Nanobody variants against Brassica napus non-specific lipid-transfer protein 2

The target was non-specific lipid-transfer protein 2 from Brassica napus, with the sequence: ALSCGTVSGYVAPCIGYLTQNGPLPRGCCTGVTNLNNMARTTPDRQQACRCLVGAANSFPTLNAARAAGLPKACGVNIPYKISKSTNCNSVR

The starting binder, a nanobody numbered sequentially along its chain, was: EVQLVESGGGLVQPGGSLRLSCAASGFTSGINSMAWYRQAPGKGRELVAGIFPADLIYYADSVKGRFTISRDNAKNTLYLQMNSLRPEDTAVYYCAAVSRSSTRPGGKAHWGQGTLVTVSS

All structures and effects described here were computed, and none was measured in an experiment.

When F52Y and L56I were introduced together into CDR2 of the starting binder, predicted binding to the target improved. Binder Tyr52 lay against target Ser58 and Phe59, as the phenylalanine had. Ile56 kept the leucine's contact with target Ala12 and also reached Ser8, a turn away on the same helix, so its different branching may have suited that surface. Elsewhere, binder Asn32 gained a hydrogen bond to target Ser58, while binder Pro53 drew away from that residue. Binder Tyr37 lost its contact with target Pro60 and its hydrogen bond to the Thr61 backbone. This variant could not show how much each mutation contributed. Both were kept, and it became the baseline, the best design so far.

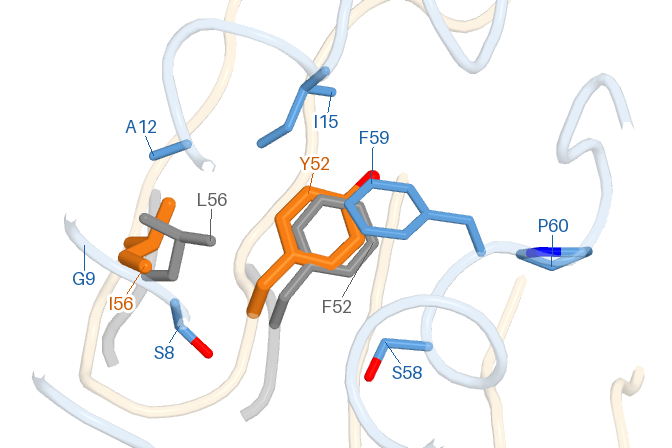
F52Y and L56I near target Ser8, Ala12, Ser58 and Phe59, with old side chains in gray, new ones in orange and target residues in blue. Dashes in these pictures mark polar contacts in a single prediction; the text goes by what most predictions agree on, which may be fewer bonds.

For the A109W variant, the interface was predicted to bind far worse than the baseline. Ala109, in the binder's CDR3, had rested against Pro60 in a target loop. The tryptophan could not be placed reliably, so its contacts were unknown. One plausible reading was that a site suited to a methyl group had no room for an indole ring. Ala109 was retained.

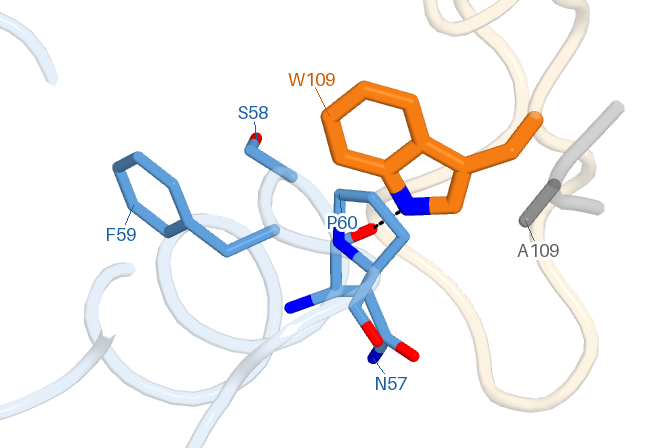
A109W beside target Asn57, Ser58, Phe59 and Pro60.

The computed outcome of N32D with S33M, both in CDR1, was a greatly destabilized complex. In the baseline, binder Asn32 made a hydrogen bond to target Ser58, and binder Ser33 made one to the backbone of the same residue. Both bonds disappeared. Asp32 only grazed Ser58, and Met33, which has no hydroxyl to offer, leaned on target Ser58 and Pro60. Binder Tyr52 also gained contact with target Ile15, and binder Leu47 lost contact with target Thr19. The added packing apparently did not make up for the missing hydrogen bonds, though the cost could not be assigned to either mutation alone. Neither was kept.

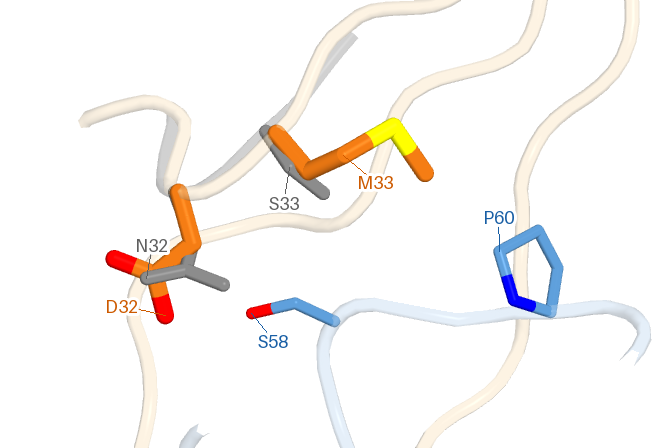
N32D and S33M with target Ser58 and Pro60.

With G106R in CDR3, predicted binding remained about the same as in the baseline. Binder Gly106 had only brushed target Gly54 and Asn57. The much longer arginine lay along Asn57 and formed a hydrogen bond to the backbone of target Lys84. The cost of ordering a flexible, charged side chain and partly removing it from water may have offset these new contacts. The baseline kept Gly106.

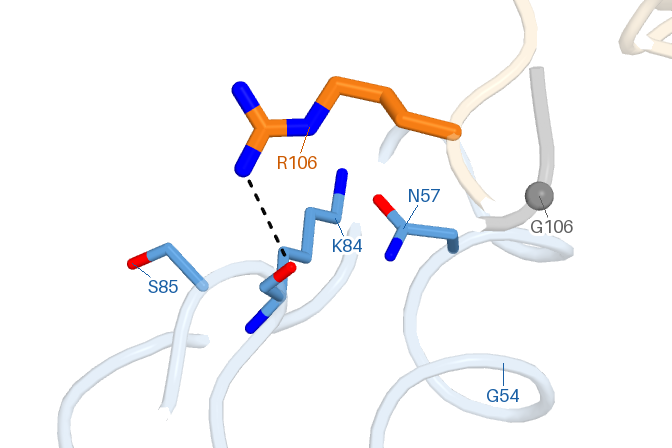
G106R with target Gly54, Asn57, Lys84 and Ser85.

When Y52F in CDR2 and V98T in CDR3 were introduced into the baseline, modelled binding weakened. Binder Phe52 touched target Ser58 and Phe59 just as the tyrosine had. Binder Val98 had contacted target Ser58 and Pro60, whereas threonine, similar in shape but more polar, met only Ser58. Binder Leu47 also lost its contact with target Thr19. Either removing the hydroxyl at position 52 or adding one at position 98 could have been responsible, and the pair was discarded.

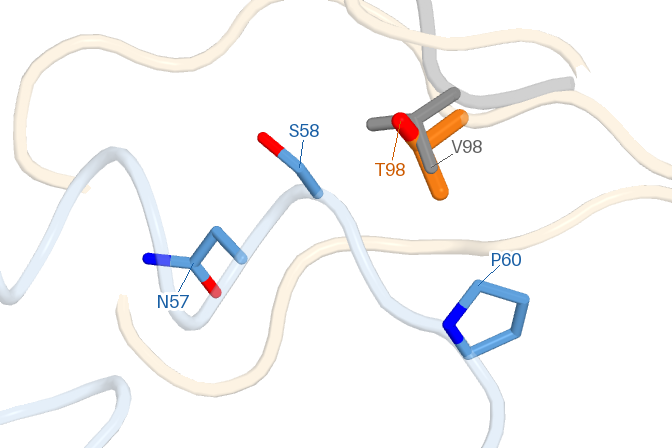
V98T next to target Asn57, Ser58 and Pro60.

For the G107Y variant, the interface was predicted to bind better. Gly107, in the binder's CDR3, had made no consistent contact with the target, while the tyrosine settled against target Asn57 near the end of a helix. An aromatic ring offers a broad face to the flat amide of an asparagine, and the gain probably came from covering more of that surface. Replacing glycine may also have made the loop less flexible. G107Y was carried into the baseline.

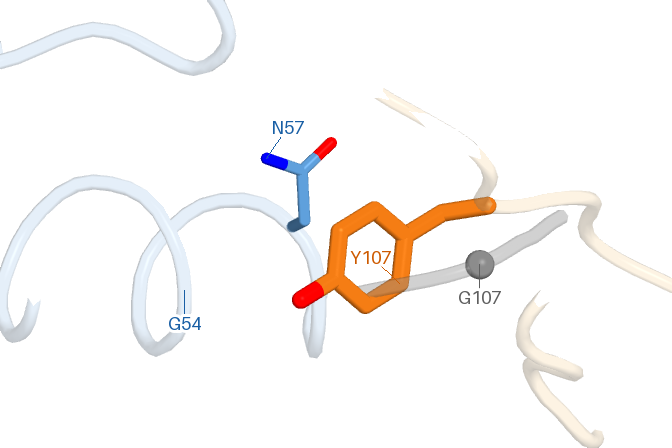
G107Y near target Gly54 and Asn57.

Y52F, this time on its own, was computed to destabilize the complex. Either ring at binder position 52 contacted target Ser58 and Phe59. The differences lay elsewhere: binder Tyr107 gained contact with target Gly54, and the binder's framework residue Tyr37 lost its hydrogen bond to target Thr61. This variant isolated a preference for tyrosine over phenylalanine, but the local contacts did not explain it, since no hydrogen bond from the Tyr52 hydroxyl to the target was seen. Tyr52 stayed.

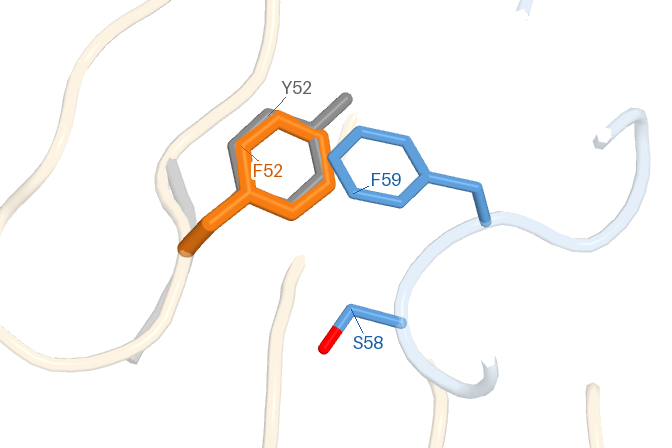
Y52F beside target Ser58 and Phe59.

With A54Y in CDR2, predicted binding improved relative to the baseline. Binder Ala54 had scarcely reached target Gly5, whereas the tyrosine lay against both Cys4 and Gly5 in the helix near the target's N terminus. Because glycine has no side chain, it leaves a shallow stretch of helix that a flat ring can approach closely, which may explain the gain. A54Y joined the baseline.

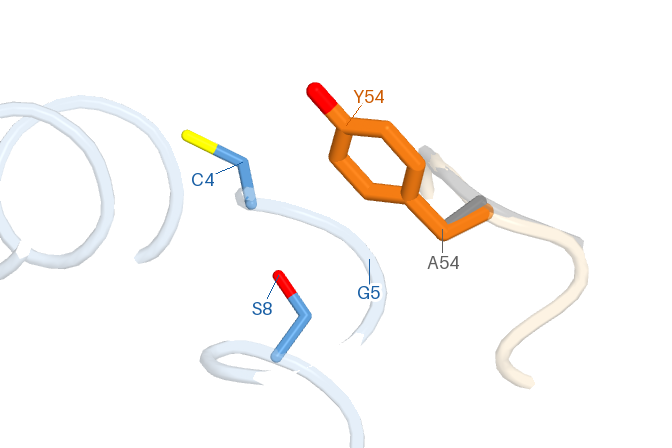
A54Y with target Cys4, Gly5 and Ser8.

When Y52W and Y54E were introduced together, predicted binding was greatly weakened. Binder Trp52 kept the contacts with target Ser58 and Phe59, extended to Ile15 and made a hydrogen bond to the Ser58 backbone. Binder Val98 also came into contact with target Ser58. Binder Glu54, however, touched only target Gly5 and no longer covered Cys4. Trading an aromatic ring for a carboxylate on an uncharged patch was a plausible cause, but the bulk of the tryptophan could not be ruled out. Both tyrosines were retained.

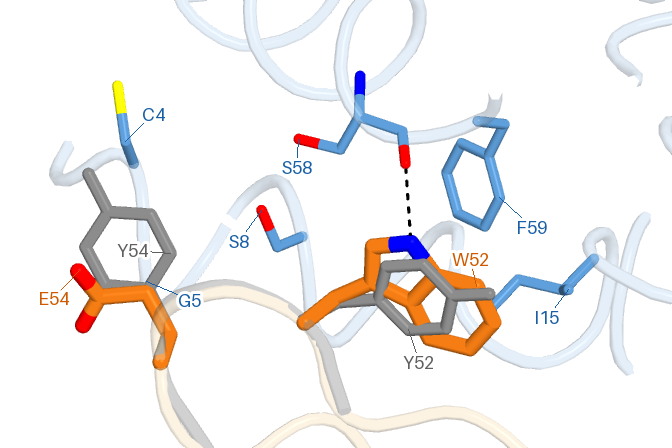
Y52W and Y54E among target Cys4, Gly5, Ile15, Ser58 and Phe59.

For the S33N variant in CDR1, the interface was expected to bind much as before. Binder Asn33 preserved the serine's hydrogen bond to the backbone of target Ser58 and added some packing against that residue. At target Thr61, meanwhile, the hydrogen bond from binder Tyr37 and the contact with binder Trp111 were lost. Position 33 thus seemed to accept another small hydrogen-bond donor, with no net benefit. The baseline kept Ser33.

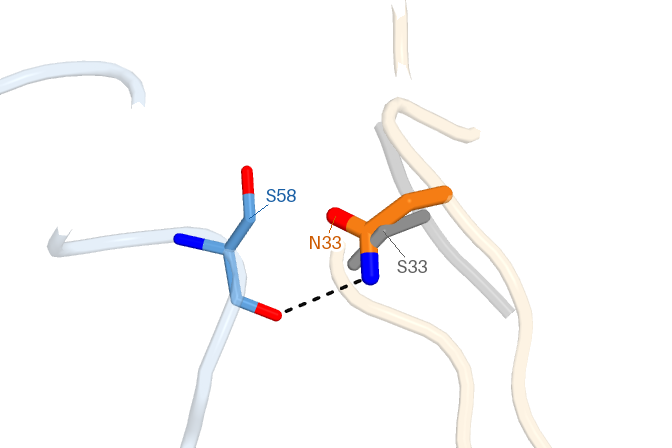
S33N next to target Ser58.

V98T alone left the computed stability of the complex essentially unchanged. In this baseline binder Val98 contacted target Pro60, and the threonine kept that contact while also touching Ser58. The two side chains share a compact, branched shape, which may have mattered more here than polarity. The result suggested that Y52F had caused the loss when the two mutations were combined, although that comparison used an earlier baseline. Val98 was retained.

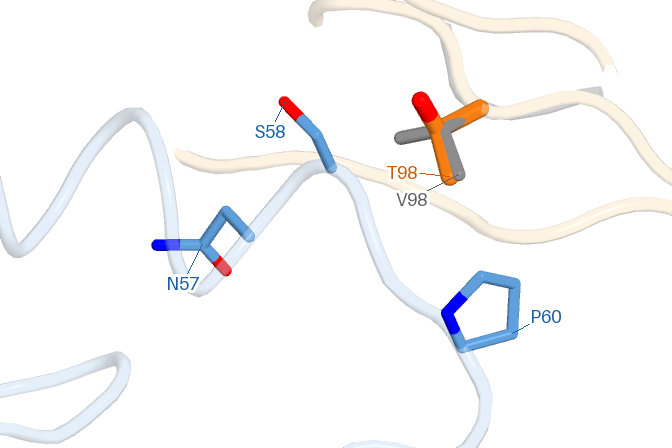
V98T with target Asn57, Ser58 and Pro60.

With P53T in CDR2, predicted binding deteriorated relative to the baseline. Binder Pro53 had made only glancing contact with target Ser58, and the threonine had no lasting contact with the target. So small a difference did not explain the result well. Proline restricts the backbone, and it may have held the loop in a shape that presented the neighbouring Tyr52 and Tyr54 to the target. The mutation was dropped.

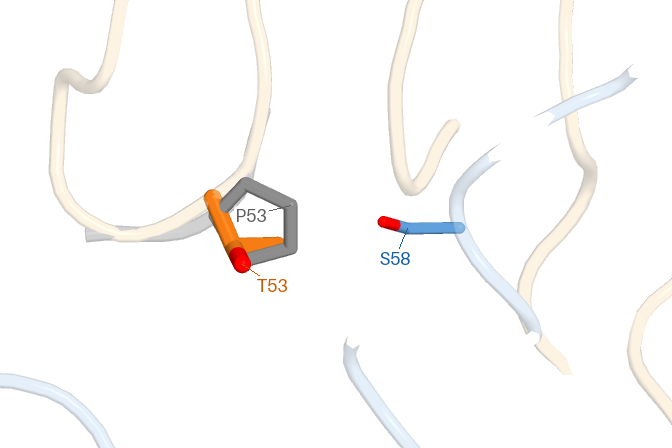
P53T near target Ser58.

When Y58R was introduced into CDR2, modelled binding became much weaker. Binder Tyr58 had covered Ile15 and Gly16 on a target helix. The arginine still touched Ile15, but it left Gly16 and lay against target Ala12, making a hydrogen bond to its backbone. Other contacts shifted too: binder Ser33 gained packing against target Ser58 as binder Tyr52 lost it, and binder Tyr37 regained its contact with target Pro60 and its hydrogen bond to the Thr61 backbone. The added bonds were evidently not enough, perhaps because the nonpolar isoleucine and glycine surface suited a ring far more than a charged group. Tyr58 remained in the baseline.

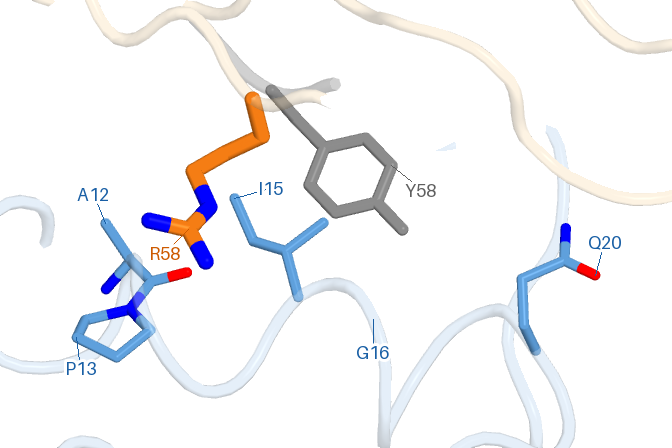
Y58R with target Ala12, Ile15, Gly16 and Gln20.

For the Y52A variant, the interface was predicted to bind worse. Binder Ala52 still touched target Phe59 but no longer reached Ser58, and the hydrogen bond from binder Asn32 to that serine was lost too. Binder Ser33, Ala35 and Tyr37 picked up contacts with target Ser58, Phe59 and Pro60, respectively. These apparently could not replace what the tyrosine had provided, and Tyr52 was kept.

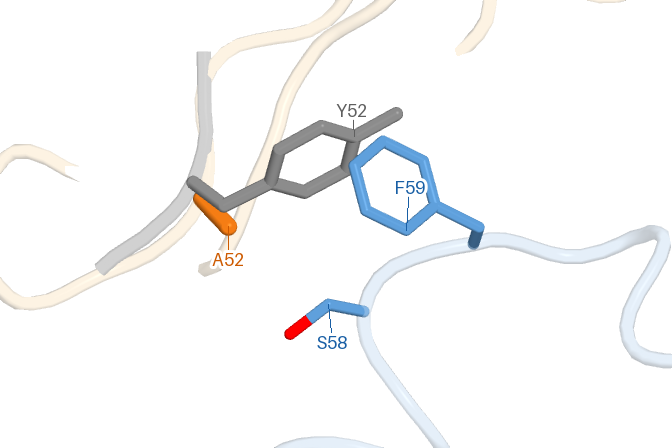
Y52A beside target Ser58 and Phe59.

The predicted outcome of I56F in CDR2 with A109L in CDR3 was a much less stable complex. Binder Phe56 kept the contact with target Ala12 but exchanged Ser8 for Ile15, farther along the chain. Binder Leu109 rested on target Pro60 as the alanine had. Nearby, binder Tyr37 gained contact with Pro60 and binder Trp111 lost contact with target Thr61. Crowding at position 109 would fit both this result and that of A109W, but the phenylalanine could also have contributed. Neither mutation was adopted.

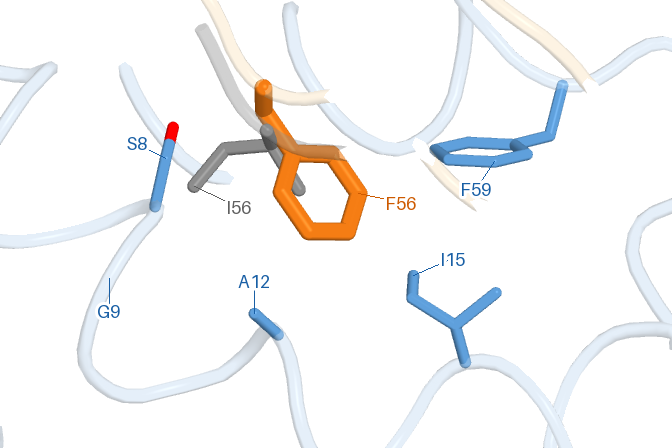
I56F among target Ser8, Gly9, Ala12, Ile15 and Phe59.

With V98W in CDR3, computed binding deteriorated sharply relative to the baseline. Binder Val98 had sat against target Pro60, whereas the tryptophan lost that contact and only skimmed target Asn57 and Ser58. Since the similarly sized threonine had been tolerated in place of valine, the likely explanation was that the indole was too large for the space beside Pro60. Val98 stayed.

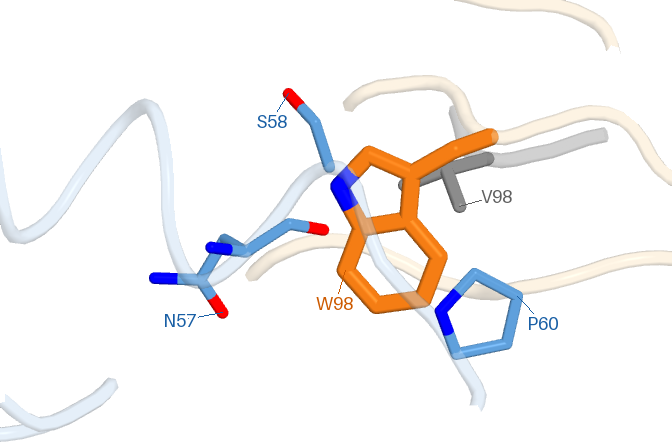
V98W near target Asn57, Ser58 and Pro60.

The best design overall carried F52Y, A54Y, L56I and G107Y. It was predicted to bind far better than the starting nanobody, and its interface was modelled with confidence. Its sequence was: EVQLVESGGGLVQPGGSLRLSCAASGFTSGINSMAWYRQAPGKGRELVAGIYPYDIIYYADSVKGRFTISRDNAKNTLYLQMNSLRPEDTAVYYCAAVSRSSTRPGYKAHWGQGTLVTVSS

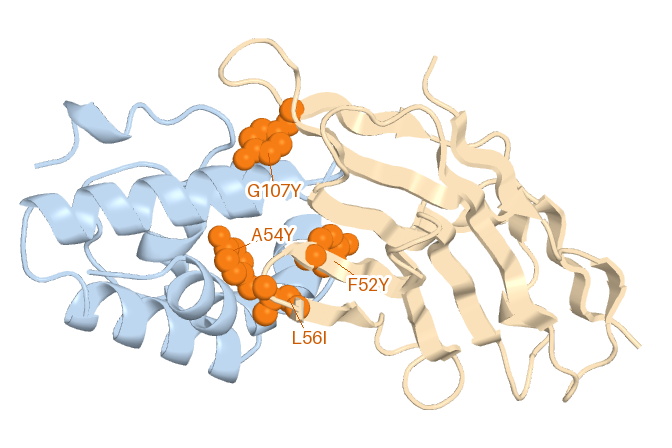
The whole final complex, with the target in pale blue, the binder in pale orange and the side chains that differ from the start as orange spheres.

Overall, the predictions favored a binder that covered the target's helical surfaces with uncharged, mostly aromatic side chains. Binder Tyr54 lay over target Cys4 and Gly5, binder Tyr58 over target Ile15 and Gly16, and binder Tyr107 against target Asn57. Binder Ile56 spanned target Ser8 and Ala12, though its own contribution was never isolated. At binder position 52, facing target Ser58 and Phe59, tyrosine was preferred to both phenylalanine and alanine.

Around target Ser58 to Thr61, the predictions otherwise favored small side chains in the binder's loops: hydrogen-bond donors at positions 32 and 33, valine or threonine at 98, and alanine at 109. They also favored keeping binder Pro53, possibly for loop shape. The binder's framework completed the interface but was not varied, with Tyr37 hydrogen-bonded to target Thr61, Trp111 against target Pro60 and Thr61, and Leu47 touching target Phe59 while bonding through its backbone to Gln20. The predictions argued against tryptophan at binder positions 98 and 109 and arginine at 58. Less certainly, because they came in pairs, they disfavored Asp32 with Met33, Trp52 with Glu54, and Phe56 with Leu109. An extra hydrogen bond was no guarantee of better predicted binding, and the single mutations that helped each put a tyrosine where a small residue had left nearby target surface uncovered.